# Reading a minibinder's interface with a capsid cement protein

The surface in question belongs to a capsid cement protein from Azospirillum, whose sequence here may be a single domain. It is built from several strands and their adjoining loops, and it mixes charged, aromatic and aliphatic side chains with glycines. The binder is a 66-residue miniprotein.

Target sequence: MAATQILDLEAFPAGADLSTKQFHAVKFNGSGALVTAGDGEDILGILEDKPKSGEQGTVSLAGRPKAKLGGNVAPGALLAVNANGQLITAAAGKRIVARAMESGATGEIIQVQLINAGAIVPTP

Starting binder: MHHRRRYTLPLRIGGETVEVPVYAESDEQLATLQRLFDVAERQMPSRSPEAVAEPLRRNLRHRMPQ

Computed backbone of the complex, before any changes:
């Protein structure tokens, strides 16, 4: 294996121009193609390349990929997606999709641990 | 891939289930594939099982039996 962690990578067609969305969170649209995930949504994974519409995009489904931040995070922070497909510290009631493995600021690309069973923090 | 095993994963949509054969190299990969199916079920819930399974089969050919 390479020195980096083993990533579960799968390719799916881009359902939009995602050439500016490398390291953003993505989801399926209704036809099984990739689009940017929205605020608080569950995700398929993190986009690893820059596909144009109709091109195959490679998505990390598990492990510790790098992901783009939409806000400042501390190491260990539980993360959710903002409206632009970037990861931010999860607020109560948001679906957790990852955990920060290092600190980072808005716009930075940091290592995160993807969380397969992303829970929504319940409210009383 | 050094070693992979064959599994069958359910894809449940609208009260119907399609059994999808897959290959996985580890328990972690199998869990990831199950999560992928769970995500597909949630994100495409108004489609038929075949309409959800078809893009998965097409894009995961290397993890499906020939």
């Amino acid at each position: 294996m390479a020195a980096t962690q083993i990533l579960d990578l799968e390719a799916f067609p881009a359902g939009a121009d995602l050439s500016t969305k490398q390291f953003h969170a993505v989801k399926f649209n209704g036809s099984g193609a990739l689009v940017t995930a929205g605020d608080g949504e569950d995700i398929l994974g993190i986009l690893e390349d820059k596909p144009k519409s109709g091109e195959q995009g490679t998505v990390s489904l598990a492990g510790r990929p790098k992901a783009k931040l939409g806000g400042n995070v501390a190491p260990g922070a539980l993360l959710a997606v903002n409206a632009n497909g970037q990861l931010i510290t999860a607020a109560a009631g948001k679906r957790i999709v990852a955990r920060a493995m290092e600190s980072g600021a808005t716009g930075e690309i940091i290592q995160v641990q993807l969380i397969n069973a992303g829970a929504i923090v319940p409210t009383p | 891939m050094h070693h992979r095993r064959r599994y069958t994963l359910p894809l449940r949509i609208g009260g119907e289930t399609v059994e999808v054969p897959v290959y996985a190299e580890s328990d972690e990969q199998l869990a990831t594939l199950q999560r992928l199916f769970d995500v597909a079920e949630r994100q495409m819930p108004s489609r038929s099982p075949e309409a959800v399974a078809e893009p998965l089969r097409r894009n995961l050919r290397h993890r499906m039996p020939q």

All structures and binding effects below come from computation, and none has been measured. Each variant is compared with the template, meaning the best design so far, and every change is made in the binder.

## The first helix

The starting design has no reliable placement on the target, so its Leu36 and Ala40, both in the first helix, have no known partners. Does a variant with L36F and A40S bind better or worse? Worse; predicted binding drops. It finds no dependable position either, so contacts cannot explain the result.

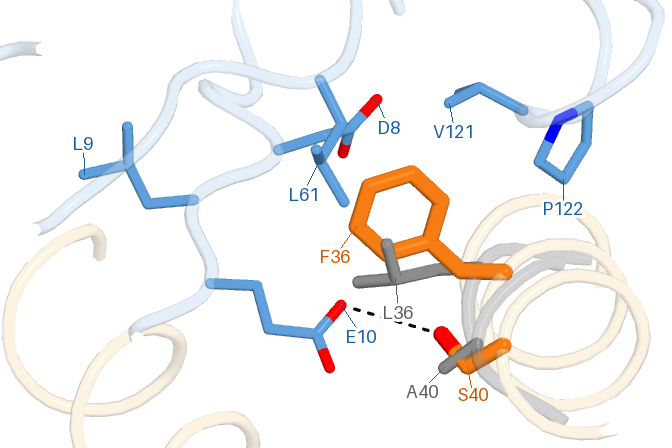
L36F and A40S near target Asp8, Leu9, Glu10 and Leu61, with the old binder overlaid on the new pose, old side chains gray, new ones orange and target residues blue. Dashes in these pictures mark polar contacts in a single prediction; the description keeps to bonds found in a majority of the models.

Binder Gln29 and Gln34 lie in the same helix, also without defined partners. Are Q29R and Q34E likely to reinforce the interaction? Yes, it is predicted to be reinforced, and this variant becomes the template. The binder now settles into a pose where Arg29 lies against target Asp8 and forms salt bridges with Asp8 and Glu10, while Glu34 makes no lasting contact. A positive charge facing this acidic strand is a plausible cause, though neither change is tested alone.

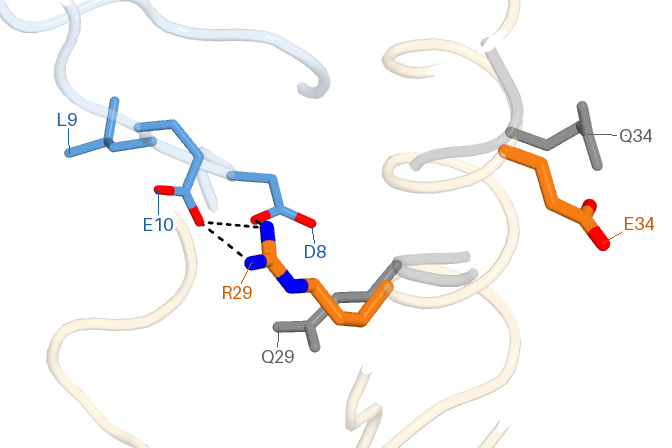
Q29R and Q34E, with target Asp8, Leu9 and Glu10.

## The Ser31 loop and the nearby aromatic rings

Arg47, in the binder loop between the helices, rests on target Ser31 and hydrogen-bonds to its backbone. If R47K were made, would binding suffer? No, it is expected to hold about steady, and the template stays. Lys47 keeps no regular contact with the target, which suggests that this hydrogen bond contributes little.

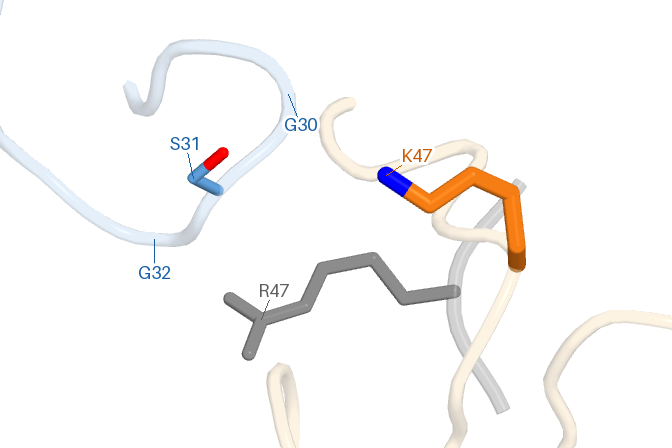
R47K beside target Gly30, Ser31 and Gly32.

Binder Leu36 now sits against target Phe12 and Phe28. Does a variant combining L36F with R47K, which again replaces the arginine facing target Ser31, bind better or worse than the template? Much worse, by prediction, and the binder loses its defined position. Since R47K alone is neutral on this template, L36F is the likely culprit. A rigid ring may not fit where leucine meets the target's rings.

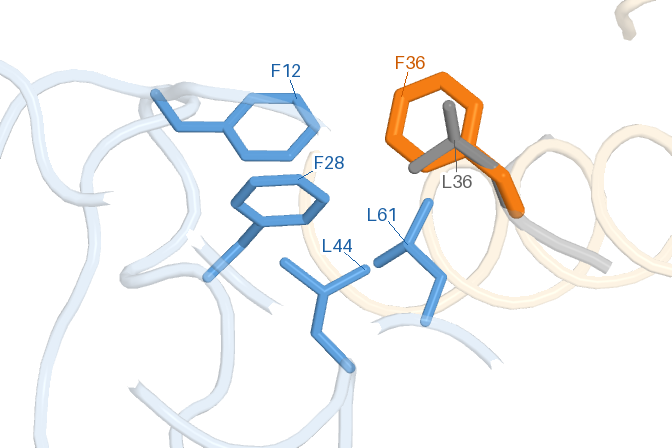
L36F with target Phe12, Phe28, Leu44 and Leu61.

Pro55, in the binder's second helix, has no consistent contact with the target. Is P55L likely to reinforce the interaction? Yes, the predicted gain is large, and the change enters the template. Leu55 lies against target Gly32. Elsewhere, binder Arg63 gains a salt bridge to target Glu10, while binder Arg61 gives up its salt bridge to Asp8 and its backbone hydrogen bond to Glu10. Leucine probably covers the exposed surface at the glycine, and removing proline may also steady the helix.

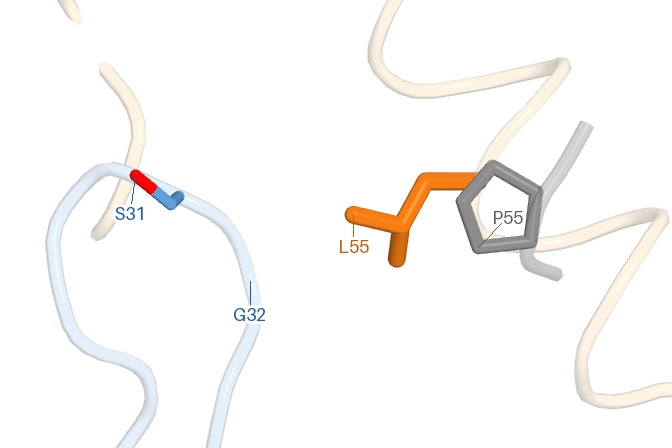
P55L next to target Ser31 and Gly32.

## Around Phe12, Phe28 and Gly32

Binder Leu36 contacts target Phe12 and Phe28, and Leu60, just past the second helix, touches target Glu10. Would binding suffer with L36P and L60Q? Yes, it is predicted to suffer badly, with no trustworthy pose remaining. Proline may disrupt the first helix and glutamine is more polar than leucine, but their effects cannot be separated.

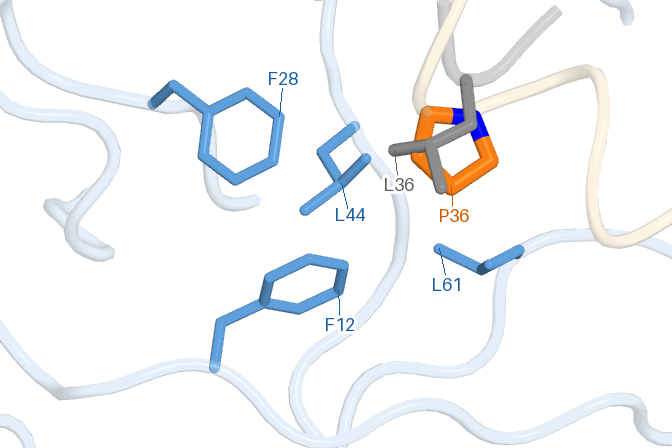
L36P with target Phe12, Phe28, Leu44 and Leu61.

Binder Val39 nestles against target Phe28 and Leu44, while Leu56 in the second helix only grazes Phe12. Is binding better or worse with V39I and L56K? Far worse; computed binding drops and the placement becomes uncertain. Isoleucine could crowd a snug site, or lysine could disturb the binder's own packing by bringing charge to a nonpolar position.

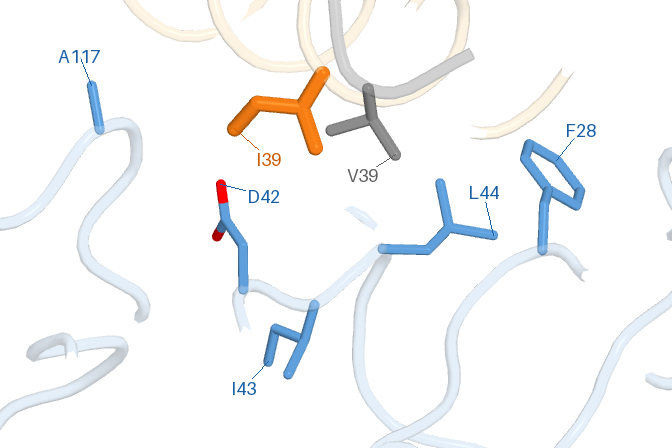
V39I among target Phe28, Asp42, Ile43 and Leu44.

Arg42, in the binder's first helix, forms a salt bridge with target Asp42. Is the interaction likely to be reinforced by R42K together with L56V, at the leucine that skims target Phe12? No, it is likely to be severely undermined in the model. The pose shifts, putting Lys42 near the like charge of target Lys66 and Val56 against target Leu7, and binder Arg47 loses its hydrogen bond to Ser31. Keeping a positive charge does not preserve the salt bridge here, although either change could drive the move.

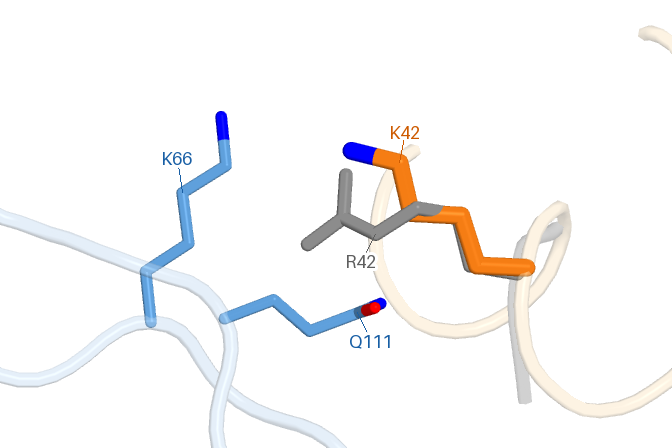
R42K near target Lys66 and Gln111, with the old binder overlaid on the new pose.

Binder Leu55 covers target Gly32. If L55Y were made, would binding suffer? Yes, the expected loss is large. Tyr55 touches target Phe12 as well as Gly32 and hydrogen-bonds to the Gly32 backbone, but binder Met44 comes away from target Gly30. The bulkier ring may displace neighboring packing, so added contacts need not make a better design.

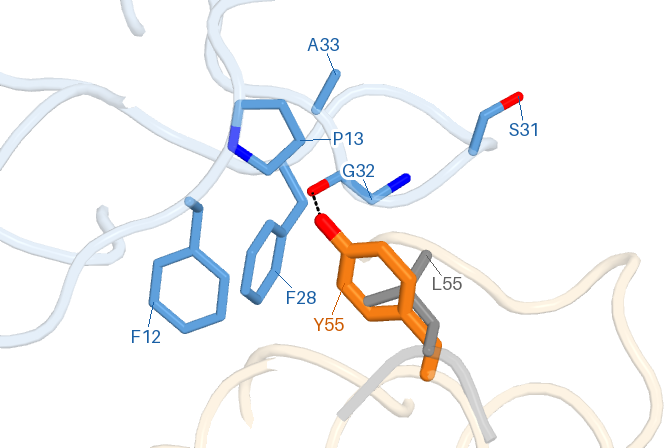
L55Y with target Phe12, Phe28, Ser31 and Gly32.

## The backbone at Ile43 and Leu44, and its surroundings

Binder Arg29 pairs with target Asp8, and Arg35, further along the first helix, hydrogen-bonds to the backbone of target Ile43, Leu44 and Leu61. Does a variant carrying R29E and R35A bind the target better or worse? Worse; binding is predicted to drop. Glu29 only brushes target Gln5, and Ala35 touches Asn116. Binder Val39 and Ala40 gain packing on Ile43 and Phe28 respectively, but Leu36 leaves Phe12 and Arg47 loses its bond to Ser31. Both reversing the charge beside Asp8 and removing the backbone bonds could contribute.

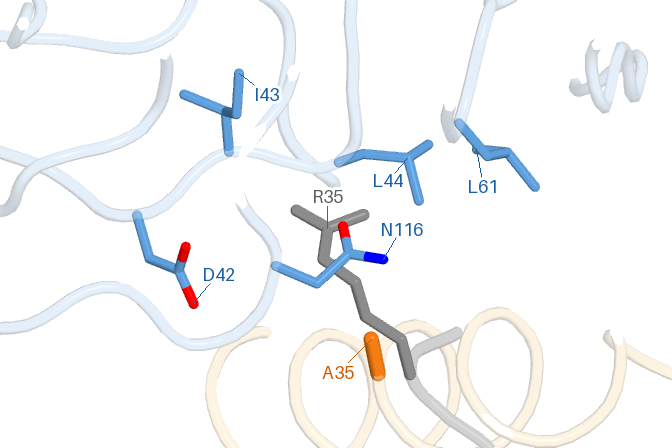
R35A with target Ile43, Leu44, Leu61 and Asn116.

Are R35L and L55P, replacing the arginine bonded to that target backbone and the leucine on target Gly32, likely to reinforce the interaction? No, they are predicted to undermine it heavily, leaving no clear pose. Leucine's side chain cannot donate hydrogen bonds, and proline undoes an earlier large gain, so the loss cannot be assigned to position 35 alone.

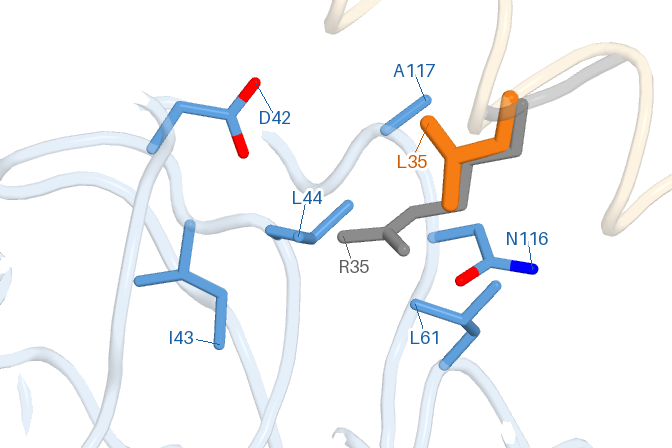
R35L with target Ile43, Leu44, Leu61 and Asn116.

Binder Val39 meets target Phe28 and Leu44, and Asn59 in the second helix lies on Phe12. Would binding suffer with V39S and N59F? Yes, modelled binding suffers greatly. Ser39 makes only faint contact with target Ile43 and Leu44, while Phe59 spreads over Phe12, Pro13 and Phe28. Binder Ala40 gains packing on Phe28, but Leu55 leaves Gly32 and Arg47 loses its bond to Ser31. Serine may underfill a nonpolar site, and the new ring may push the second helix aside.

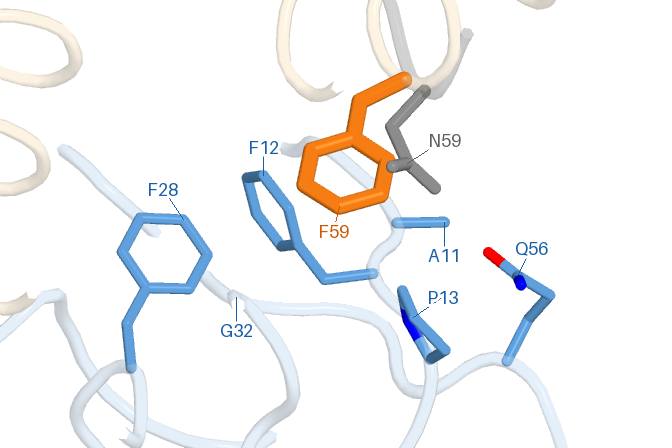
N59F with target Phe12, Pro13, Phe28 and Gly32.

## Along the first helix and into the loops

Binder Thr32 hydrogen-bonds to target Asp8 and fits against Asp8 and Leu61. Does the T32W variant bind better or worse? Much worse, according to the prediction. Trp32 lies on target Glu10, Leu61 and Ala62, but the bond to Asp8 is gone, as is the one from binder Arg47 to Ser31. The site probably suits a small polar side chain better than a broad ring.

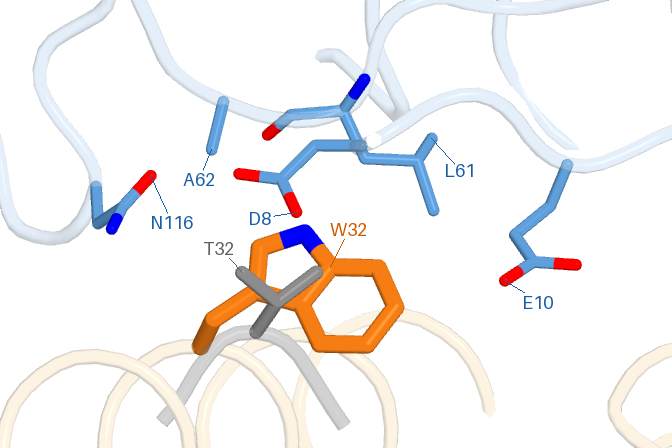
T32W with target Asp8, Glu10, Leu61 and Ala62.

Binder Ala40 lightly touches target Phe28, while Gln43 lies against Lys27 and Phe28 and hydrogen-bonds to the Phe28 backbone. Are A40L and Q43R likely to reinforce the interaction? No, it is expected to weaken sharply, and the binder cannot be placed reliably. Leucine may crowd the ring, or arginine may be repelled by target Lys27.

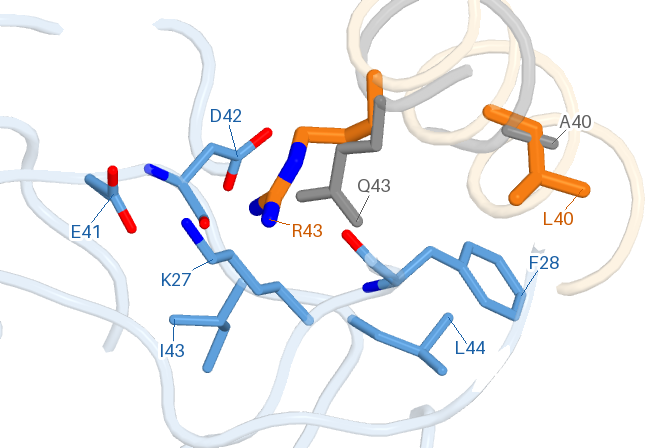
Q43R and A40L near target Lys27, Phe28 and Asp42, with the variant overlaid on the earlier design's pose.

If T32K replaced the threonine that bonds to target Asp8 and touches Leu61, would binding suffer? Yes, the computed loss is large. Lys32 forms a salt bridge with Asp8 and binder Leu36 gains contact with Leu61, yet binder Met44 leaves Gly30 and Arg47 loses its bond to Ser31. As with tryptophan, a larger side chain seems to disturb how the helix sits, even with a complementary charge.

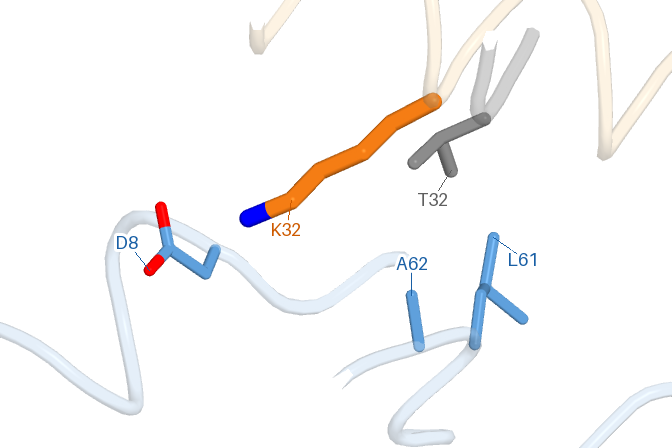
T32K with target Asp8, Leu61 and Ala62.

Is binding better or worse when R42W replaces the arginine paired with target Asp42? Far worse; predicted binding drops. Trp42 finds no stable partner, the pose shifts, and binder Met44 loses contact with target Gly30. This single change suggests that the salt bridge helps hold the binder in position.

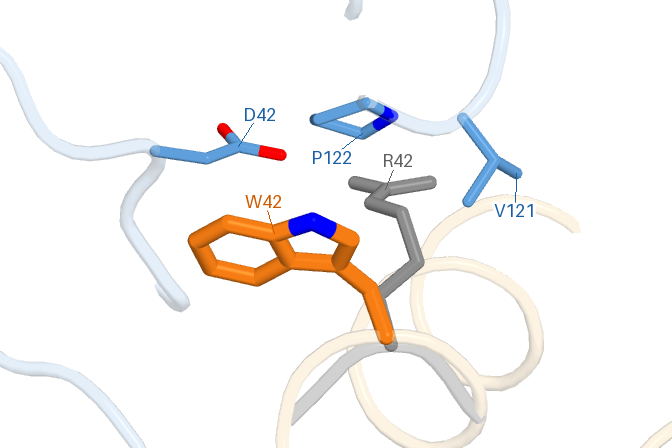
R42W with target Asp42, Val121 and Pro122.

Binder Arg29 pairs with target Asp8, and Met44, just after the first helix, lies across target Phe28, Gly30 and Gly32. Are R29F and M44A likely to reinforce the interaction? No, the prediction is a steep decline with no settled pose. One change removes a charge pair and the other shortens a well-packed side chain, and either could be responsible.

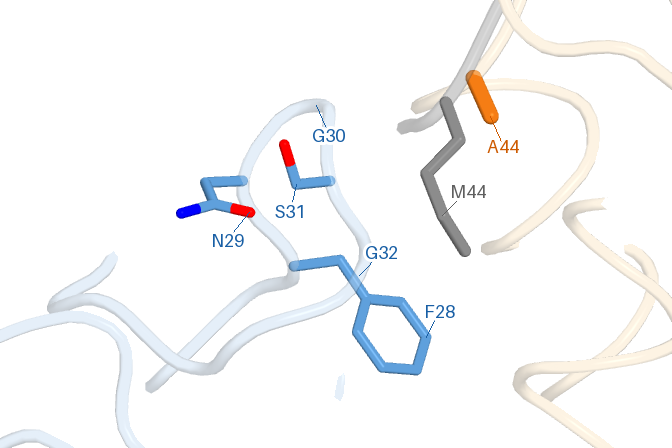
M44A by target Phe28, Gly30 and Gly32, with the variant overlaid on the earlier design's pose.

Binder Arg47 hydrogen-bonds to the backbone of target Ser31, while Arg61, in the loop after the second helix, has no persistent target contact. Would binding suffer with R47K and R61P? No, it is predicted to improve, and both changes enter the template. Lys47 rests on Ser31, Pro61 stays off the target, and binder Arg63 gains packing on target Glu10. Proline may stiffen the loop that carries Arg63. R47K alone was neutral on an earlier template, but R61P is never tested alone, so this explanation is tentative.

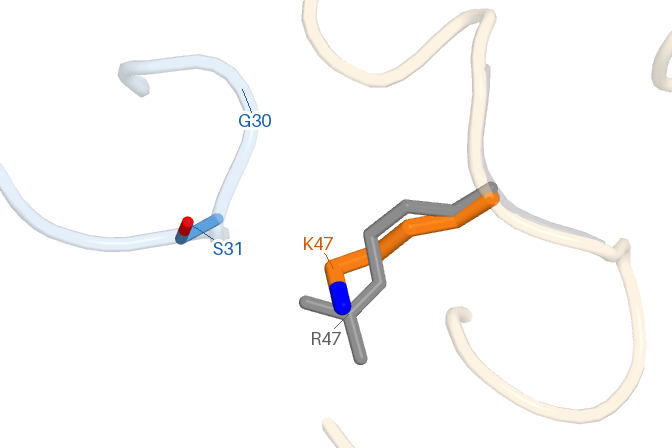
R47K beside target Gly30 and Ser31.

## The whole interface

The best design carries Q29R, Q34E, R47K, P55L and R61P. It is predicted to bind far better than the starting design, with a confidently modelled interface.

Final binder: MHHRRRYTLPLRIGGETVEVPVYAESDERLATLERLFDVAERQMPSKSPEAVAELLRRNLPHRMPQ

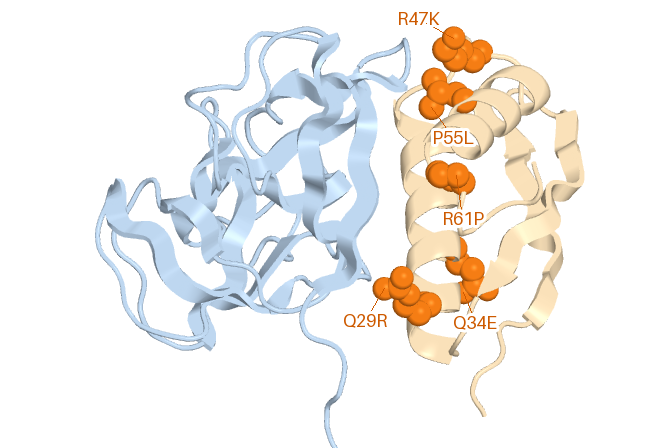
The final complex, with the target pale blue, the binder pale orange and the side chains that differ from the start as orange spheres.

The predictions favor positive charge facing the target's acidic residues: binder Arg29 at Asp8, Arg63 at Asp8 and Glu10, and Arg42 at Asp42. They also favor well-placed hydrogen bonding, from a small Thr32 to target Asp8, from Arg35 to Asn116 and the backbone of Ile43, Leu44 and Leu61, and from Gln43 to the backbone of Phe28 and Asp42.

Over target Phe12, Phe28, Leu44 and the glycine-rich loop, the favored side chains are nonpolar and moderate in size: binder Leu36, Val39, Met44 and Leu55. Binder Asn59 and Leu60 add packing on Phe12 and Glu10, and position 47 accepts arginine or lysine. The evidence is most direct at binder positions 32, 42, 47 and 55, where single changes are tested.

The predictions argue against larger side chains at binder position 32, aromatic rings at 36, 42 or 55, and proline at 55. On this surface, a new contact is a poor trade if it unsettles those already in place.